The target is a gamma-glutamylcyclotransferase AIG2-like domain-containing protein from Cyanophyceae.

Target sequence: MAESKIKFPGEVRVFVYGTLKPGEANYQKYCAGKVKVAQRGFALGELFALPMGYPAMTLGEGQVQGHLLSFADLGILKELDDLEGYHPSRQTPENLYNRQYIEIFKIQGLCLSWAWAYFMTPEQVIQLGGVPQSDGWWSGCGIRANRCYEV

Starting minibinder sequence: EEEEEEFSEEEALRFLLLKIQRFGYLYFKRRGRYSSSSSSSSLSASDKKFILRRMIKKAGFESLEEYLKYLSRPNYRRFFKRFLEEEEEEQ

In silico complex, binder last:
Amino acid sequence: MAESKIKFPGEVRVFVYGTLKPGEANYQKYCAGKVKVAQRGFALGELFALPMGYPAMTLGEGQVQGHLLSFADLGILKELDDLEGYHPSRQTPENLYNRQYIEIFKIQGLCLSWAWAYFMTPEQVIQLGGVPQSDGWWSGCGIRANRCYEV
Amino acid sequence: EEEEEEFSEEEALRFLLLKIQRFGYLYFKRRGRYSSSSSSSSLSASDKKFILRRMIKKAGFESLEEYLKYLSRPNYRRFFKRFLEEEEEEQ
């Protein structure tokens, strides 16, 4: 019964769960000023913190919490693909992250939208030493006192 | 009394180099740039810089100096202490 937002031509939706979330380190550089709508939501998968200071999500049956970002310009995907080390002509193991189009849900579990999201394989996460985030939420500010040291 | 860990940029850089080597081996091996039978585990300086630059950007920092200061924070190191110990024991 709930109607999704009316989609306009050229709209691109991206689900973000790491450094691109509002309030995280990459939001201002890559997203602020370009985002038309930001909504909380979740995707199906498993979330891991990587020792390099950013997270990764794998396919799976858990819930990964994040934000659905709507952009008016398809050019955002080129910028995000570059940041995430993805190229469509490479095989999955040859990319740092791989981009997939997935369902995003509201907190109540109703489908909110479909969106692009960036994944690692379980093998990549294991080899990089990923640590599971069982509540499905990652924050660079919340890894202890990041926000406390903003001076 | 707490021990103040004087967390040097050099210690943080050593940690990053271990991760760069692990990540770079996987990344460049699959692109055909790294011999699978090489006795050397060293990446070229150019390859290390490429991987490091991407790690800095992905973590949301503008410079290596800022990134090393972040990784040097005591609470952050403790978060990954078990991972580092496990790598040492795999020998």
């Amino acid at each position: 019964m709930a109607e999704s937002k009316i989609k306009f031509p050229g709209e691109v939706r991206v689900f973000v769960y790491g450094t691109l979330k509002p309030g995280e380190a990459n939001y201002q550089k890559y997203c602020a000023g370009k985002v038309k709508v930001a909504q909380r939501g979740f995707a199906l998968g498993e979330l891991f913190a990587l020792p390099m200071g950013y997270p990764a999500m794998t396919l799976g049956e858990g819930q990964v919490q994040g934000h659905l970002l709507s952009f008016a310009d398809l050019g955002i995907l080129k910028e995000l693909d570059d940041l995430e080390g993805y190229h469509p002509s490479r095989q999955t193991p040859e990319n740092l992250y791989n981009r997939q189009y997935i369902e995003i849900f509201k907190i109540q579990g109703l489908c909110l939208s479909w969106a692009w999201a960036y994944f690692m394989t379980p093998e990549q996460v294991i080899q990089l030493g990923g640590v599971p985030q069982s509540d499905g939420w990652w924050s660079g500010c919340g890894i202890r006192a990041n926000r406390c040291y903003e001076v | 009394e707490e021990e103040e860990e004087e967390f040097s940029e050099e210690e943080a850089l050593r940690f990053l180099l271990l991760k760069i080597q692990r990540f770079g081996y996987l990344y460049f091996k699959r692109r055909g740039r790294y011999s699978s039978s090489s006795s050397s585990s060293s990446l070229s300086a150019s390859d290390k810089k490429f991987i490091l630059r991407r790690m800095i950007k992905k973590a949301g920092f503008e410079s290596l100096e800022e990134y090393l200061k972040y990784l040097s924070r005591p609470n952050y190191r403790r978060f990954f202490k078990r991972f580092l110990e496990e790598e040492e024991e795999e020998q």

All structures and effects on binding described here come from computational prediction, not from laboratory measurement.

## Step 1: Leu26 and Phe83

The starting design is the first parent. Leucine 26 changes to tyrosine and phenylalanine 83 to isoleucine. Leu26 rests against the target's Gln127, and Phe83 against its Leu128 and Gly129.

Predicted binding is essentially unchanged, so the parent stays. Tyr26 reaches target Pro93 and Gln124 as well as Gln127, while Ile83 moves to target Pro51. Touching more residues is not necessarily an advantage.

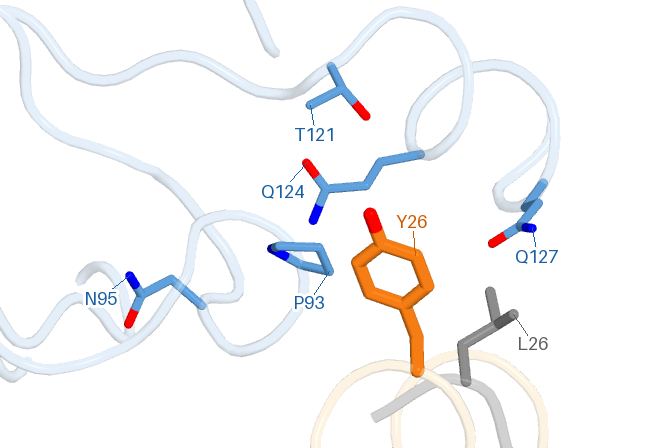
Leucine 26 (gray) to tyrosine (orange), with target Pro93, Gln124 and Gln127 in blue. These views use one predicted model apiece and draw its polar contacts as dashes; the text follows the consensus of the predictions, so the two can differ.

## Step 2: Arg22 and Arg54

This step changes arginine 22 to tryptophan and arginine 54 to methionine. Arg22 only grazes target Gln127. Arg54 hydrogen-bonds to the backbone of target Asp82 and lies against target Leu96.

The modelled interaction holds level, and neither substitution is kept. Trp22 finds no lasting partner. Met54 gives up the hydrogen bond but retains Leu96, suggesting that a long, flexible chain can do part of arginine's job.

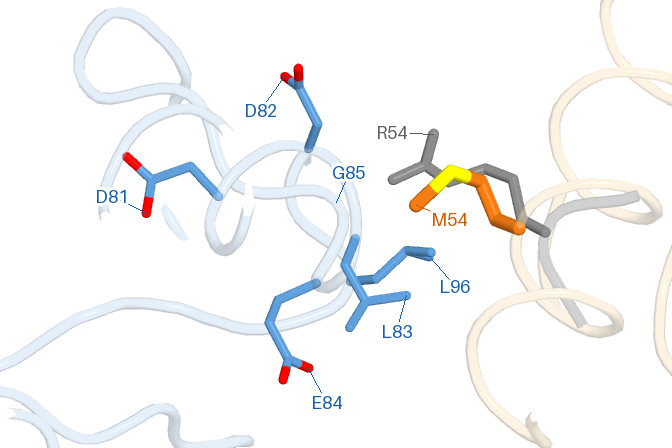
Arginine 54 to methionine, near target Asp82, Leu83 and Leu96.

## Step 3: Glu1

The substitution is glutamate 1 to glutamine, at a terminus with no stable contact with the target.

Predicted binding stays about the same, and the parent is retained. Gln1 is equally uninvolved, so this charge probably matters little.

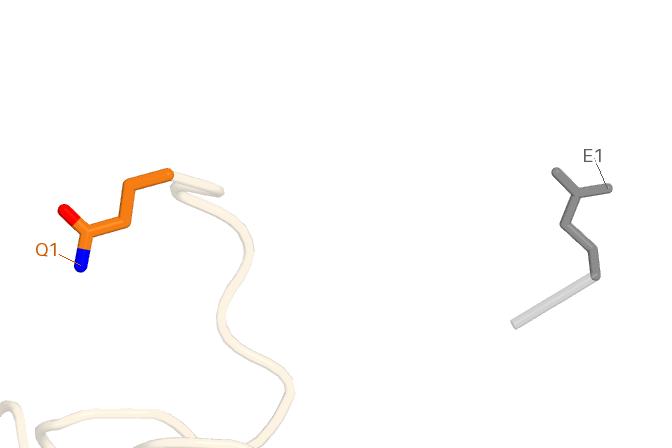
Glutamate 1 to glutamine, with the parent overlaid on the new pose and no target residue nearby.

## Step 4: Gly60

Glycine 60 changes to threonine in the loop after helix 2, where the binder brushes target Ala25 and Asn26.

Predicted binding is much weaker, and glycine stays. The variant has no reliable placement on the target, so its contacts cannot be read. A branched side chain may crowd this spot or disfavor a backbone turn that glycine allows.

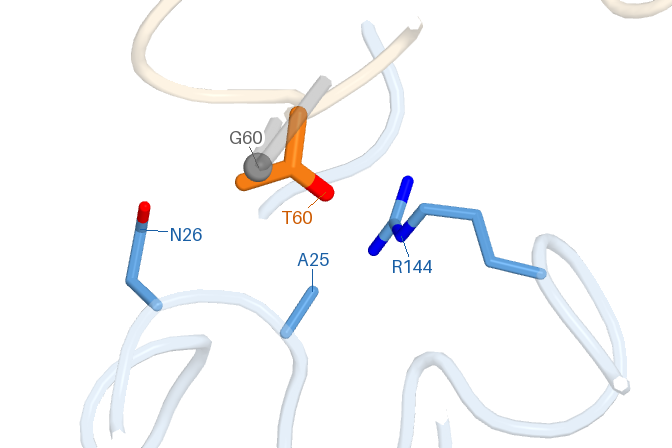
Glycine 60 to threonine, with target Ala25, Asn26 and Arg144.

## Step 5: Phe83

Phenylalanine 83 changes to glutamate, putting a charge in place of the ring that covers target Leu128 and Gly129.

There is no appreciable change in predicted binding, and the parent stands. Glu83 only skims target Pro51 and Gly129, while the binder's Phe79 gains contact with Pro51. The ring at position 83 appears dispensable.

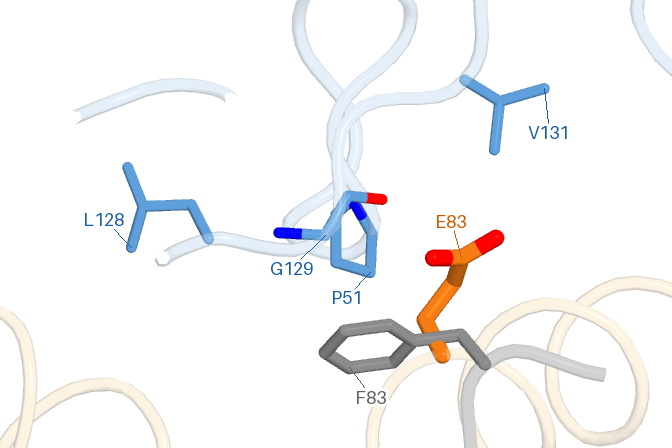
Phenylalanine 83 to glutamate, with target Pro51, Leu128 and Gly129.

## Step 6: Arg31 and Phe83

Arginine 31 changes to lysine and phenylalanine 83 to leucine. Arg31 sits near the like charge of target Arg90, and Phe83 lies on target Leu128 and Gly129.

Predicted binding is effectively unchanged, and both are set aside. Lys31 has no settled contact, and the new leucine meets target Pro51. Any relief of charge repulsion seems too small to help this pair.

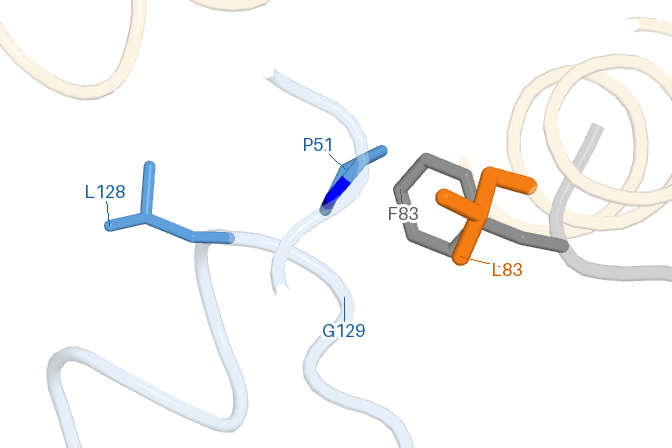
Phenylalanine 83 to leucine, with target Pro51, Leu128 and Gly129.

## Step 7: Tyr67

Tyrosine 67 changes to alanine in helix 3. The tyrosine leans on target Met52 and hydrogen-bonds to its backbone.

The substitution is predicted to impair binding and is dropped. Ala67 makes neither contact, the binder shifts, and its Tyr76 loses hydrogen bonds to the backbone of target Pro51 and Gly53. Tyr67 probably both grips this stretch and helps position its neighbors.

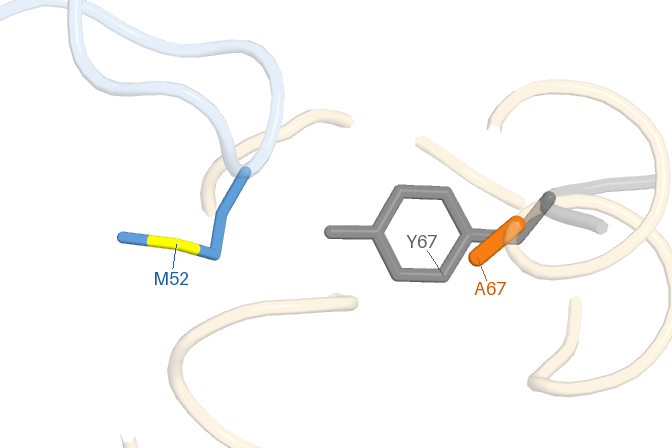
Tyrosine 67 to alanine, beside target Met52.

## Step 8: Ala59

Alanine 59 changes to phenylalanine in helix 2. The alanine lightly touches target Thr19, Ala25, Asn26, Met52, Gly53 and Tyr54.

The modelled interaction gets far weaker, so alanine remains. No dependable bound arrangement emerges. Light contacts on many sides probably mark a snug site, with room for a methyl group but not a ring.

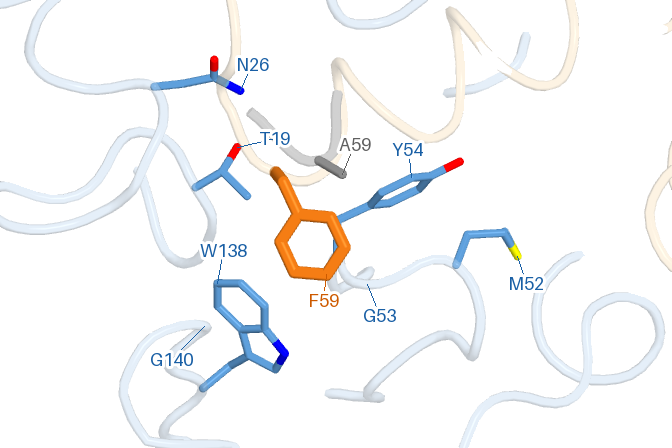
Alanine 59 to phenylalanine, overlaid on the parent's pose among target Thr19, Asn26, Met52 and Tyr54.

## Step 9: Tyr34

Tyrosine 34 changes to serine at a loop position that has no persistent contact with the target.

Predicted binding is improved, and this variant becomes the parent. Ser34 does not engage the target either. Elsewhere, the binder's Phe23 trades target Leu96 for Gln127, its Ala59 settles against target Tyr54, and its Lys58 loses packing against target Glu84. These changes do not clearly explain the gain, which may be indirect.

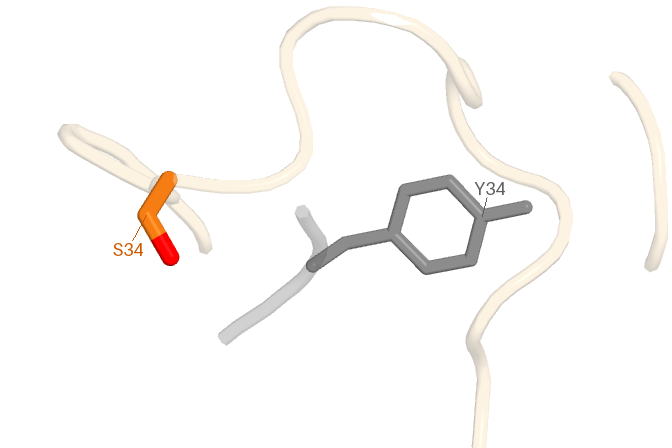
Tyrosine 34 to serine, with the earlier binder overlaid on the new pose and no target residue nearby.

## Step 10: Tyr27

Tyrosine 27 changes to methionine in helix 1. In the current parent, it hydrogen-bonds to target Tyr54 and rests on target Leu96.

The modelled interaction gets stronger, and Met27 is carried forward. It lies against target Glu94 as the binder repositions. The binder's Phe15 and Lys19 now reach target Met52, and its Arg22 hydrogen-bonds to target Gln127. Replacing the rigid ring with a flexible chain may let helix 1 seat better.

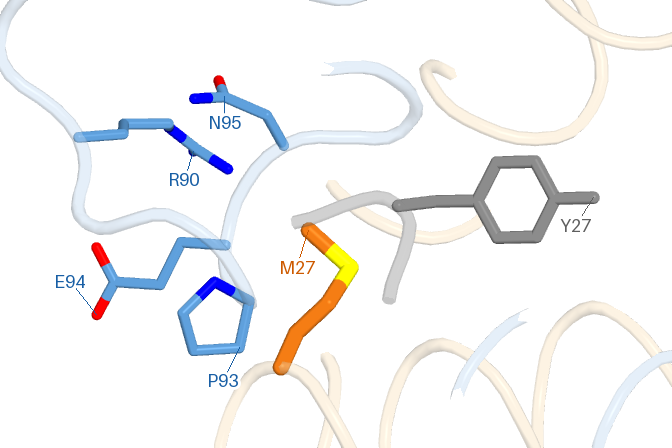
Tyrosine 27 to methionine, with the earlier binder overlaid on the new pose near target Pro93, Glu94 and Asn95.

## Step 11: Lys19 and Tyr25

Lysine 19 changes to leucine and tyrosine 25 to asparagine. Lys19 contacts target Met52 and Leu128 and hydrogen-bonds to the latter's backbone. Tyr25 has no regular partner on the target.

Predicted binding is much stronger, and both substitutions enter the parent. Leu19 covers target Pro51 and Met52, while Asn25 stays off the interface. The pose adjusts, with binder Leu26 reaching target Leu128, and binder Arg22 and Arg54 hydrogen-bonding to the backbones of target Gln127 and Leu83, respectively. Leucine plausibly suits the nonpolar proline and methionine better than charged lysine does, but neither substitution is tested alone.

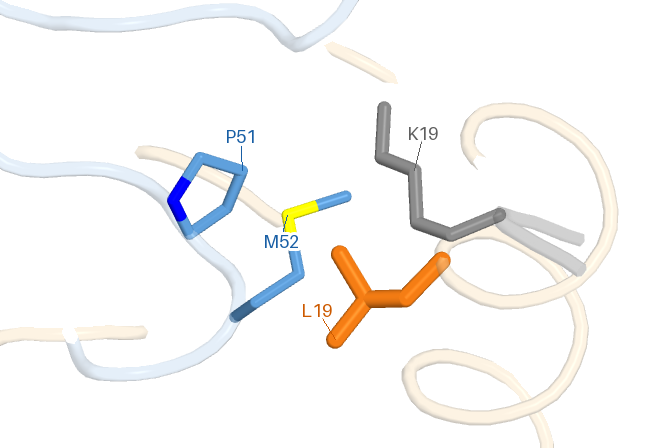
Lysine 19 to leucine, with the earlier binder overlaid on the new pose beside target Pro51 and Met52.

## Step 12: Glu62

Glutamate 62, in marginal contact with target Lys29, changes to aspartate.

Predicted binding is about level, so the parent stays. The shorter acid keeps both the charge and the faint contact, which suggests that length matters little here.

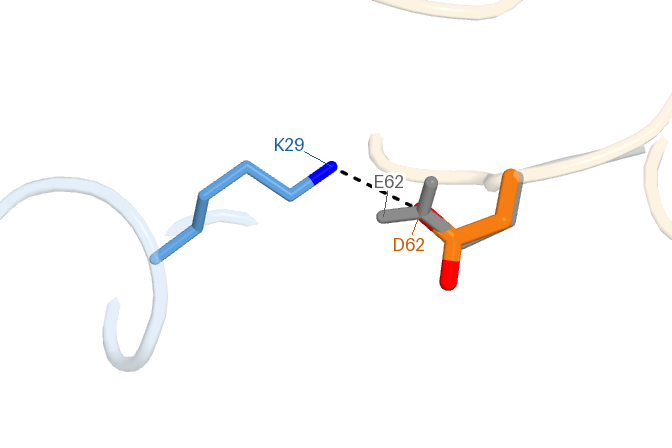
Glutamate 62 to aspartate, near target Lys29.

## Step 13: Ala59 and Leu71

Alanine 59 changes to serine and leucine 71 to glutamine. Both make only light contacts: Ala59 with target Thr19, Ala25, Asn26, Met52 and Tyr54, and Leu71 with target Pro51, Met52 and Gly53.

Predicted binding is sharply reduced, and the pair is discarded. Ser59 sits much as alanine does, and Gln71 hydrogen-bonds to the backbone of Pro51. However, binder Tyr70 and Arg73 lose contacts with target Gly140, and binder Tyr76 no longer presses on Gly53. Burying polar groups may cost more than the new bond repays, though either substitution could be responsible.

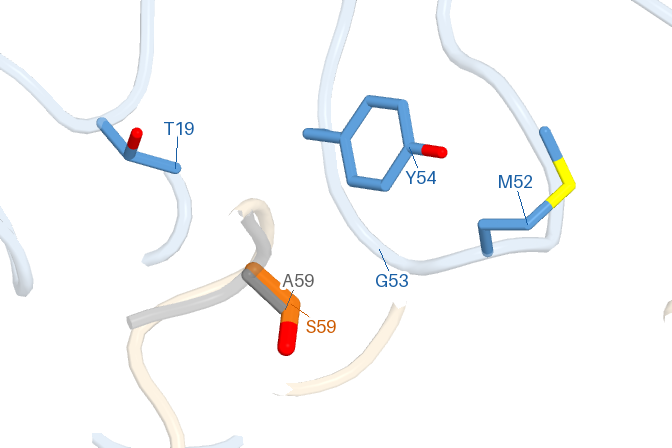
Alanine 59 to serine, among target Thr19, Met52, Gly53 and Tyr54.

## Step 14: Lys29

The binder's lysine 29, a loop residue that forms a salt bridge with target Glu123, changes to proline.

The modelled interaction gets much weaker, and lysine is retained. Pro29 only grazes target Glu94. The binder moves, losing the hydrogen bond from its Arg22 to the backbone of target Gln127 and the contact between its Leu26 and target Gln124. Both the missing charge and proline's constrained backbone could contribute.

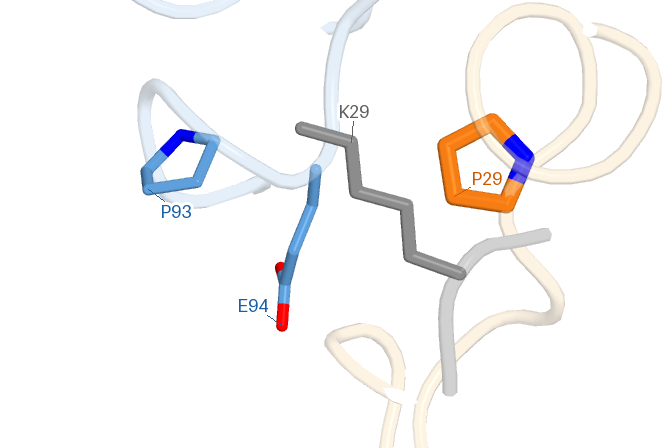
Lysine 29 to proline, with the parent overlaid on the new pose near target Pro93 and Glu94.

## Step 15: Lys57 and Glu62

Lysine 57 changes to arginine and glutamate 62 to aspartate. Lys57 forms a salt bridge with target Asp82, lies along target Leu83 and hydrogen-bonds through its own backbone to target Asn26. Glu62 just reaches target Lys29.

Predicted binding is practically unchanged, and the parent continues. Arg57 preserves lysine's contacts and adds a hydrogen bond to target Tyr30, while Asp62 forms a salt bridge with target Lys29. These added polar contacts may do little more than replace interactions with water.

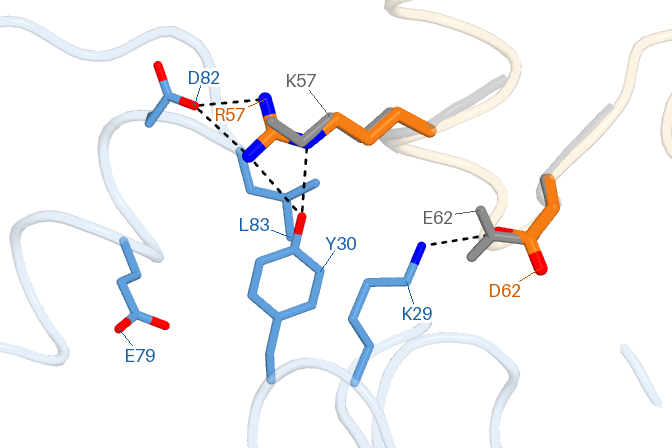
Lysine 57 to arginine and glutamate 62 to aspartate, with target Lys29, Tyr30, Asp82 and Leu83.

## Step 16: Leu19 and Gly60

Leucine 19 changes to phenylalanine and glycine 60 to glutamine. Leu19 sits on target Pro51 and Met52, and Gly60 skims target Ala25 and Asn26.

Together they are predicted to impair binding severely, and neither is kept. In a displaced pose, Phe19 contacts target Met52 and Leu128. Gln60 wedges against target Thr19, Ala25, Asn26 and Arg144, hydrogen-bonding to target Glu24 and the adjacent backbone. Since threonine alone is so damaging in step 4, losing glycine is a likely cause despite these new bonds, although Phe19 may contribute.

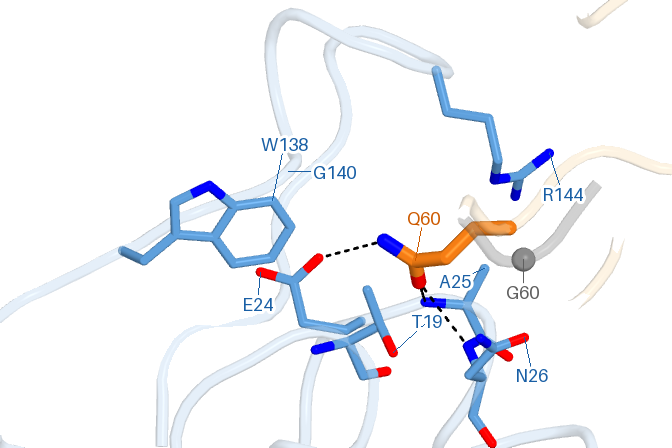
Glycine 60 to glutamine, with target Thr19, Glu24, Ala25, Asn26 and Arg144.

## Step 17: Phe23

Phenylalanine 23, which lies against target Leu96, changes to valine.

The modelled interaction is about as strong as before, and phenylalanine stays. Val23 contacts target Met52 instead, as does the binder's Leu71. One nonpolar contact may be compensating for another.

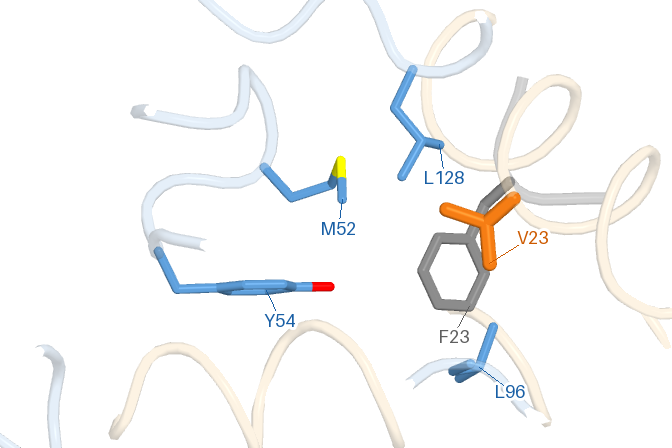
Phenylalanine 23 to valine, with target Met52, Tyr54, Leu96 and Leu128.

## Step 18: Arg54

Arginine 54 changes to leucine. In this parent, the arginine hydrogen-bonds to the backbones of target Asp82 and Leu83 and rests on target Leu96.

Predicted binding is weaker, so arginine remains. Leu54 only brushes target Asp82, Leu83 and Gly85. The binder's Lys57 also loses its salt bridge to Asp82, and its Met55 comes off target Met52. Methionine keeps the Leu96 contact and is tolerated in step 2, albeit in another background, so leucine's shorter, branched shape may matter beyond the missing hydrogen bonds.

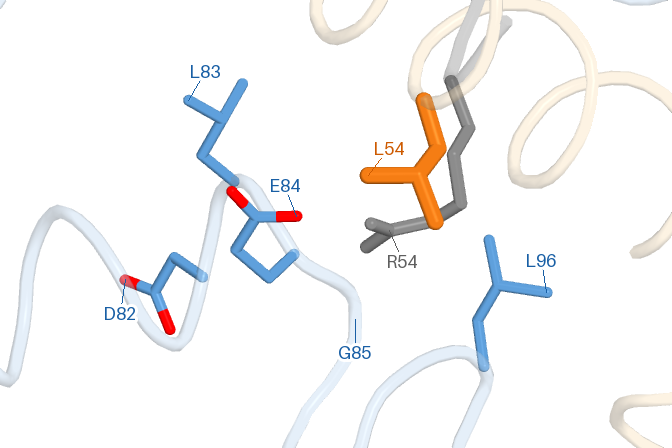
Arginine 54 to leucine, with target Asp82, Leu83, Gly85 and Leu96.

## The resulting design

The best design is the parent established in step 11, whose predicted binding is far stronger than that of the starting design. It carries tyrosine 34 to serine, tyrosine 27 to methionine, lysine 19 to leucine and tyrosine 25 to asparagine.

Final sequence: EEEEEEFSEEEALRFLLLLIQRFGNLMFKRRGRSSSSSSSSSLSASDKKFILRRMIKKAGFESLEEYLKYLSRPNYRRFFKRFLEEEEEEQ

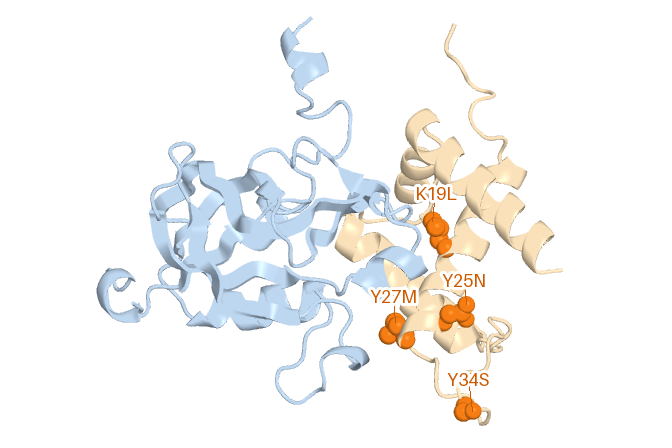
The final complex, with the target in pale blue, the binder in pale orange and the substituted side chains as orange spheres.

## What the predictions favor

The confidently modelled interface surrounds target Pro51, Met52 and Gly53 with nonpolar and aromatic binder residues: Phe15, Leu19, Met55, Tyr67, Tyr70, Tyr76 and Phe79. Tyrosine suits position 67, probably because it offers both a ring and a hydrogen bond to the target backbone. Along helix 1, Arg22 and Leu26 hold the region around target Gln127, and methionine is favored over tyrosine at 27. Away from the interface, serine is favored over tyrosine at 34.

The target's acidic residues are met by long, positive side chains, with binder Lys57, Lys58 and Lys29 pairing with target Asp82, Glu84 and Glu123, respectively. Arginine also serves at 57, and position 54 appears to need the reach of arginine or methionine. Binder positions 23, 62 and 83 tolerate the replacements tried.

The predictions favor keeping the binder's Ala59 and Gly60 small where it approaches target Ala25 and Asn26. They argue against bulk at either position, proline at 29, leucine at 54, alanine at 67, and the polar combination of serine at 59 with glutamine at 71.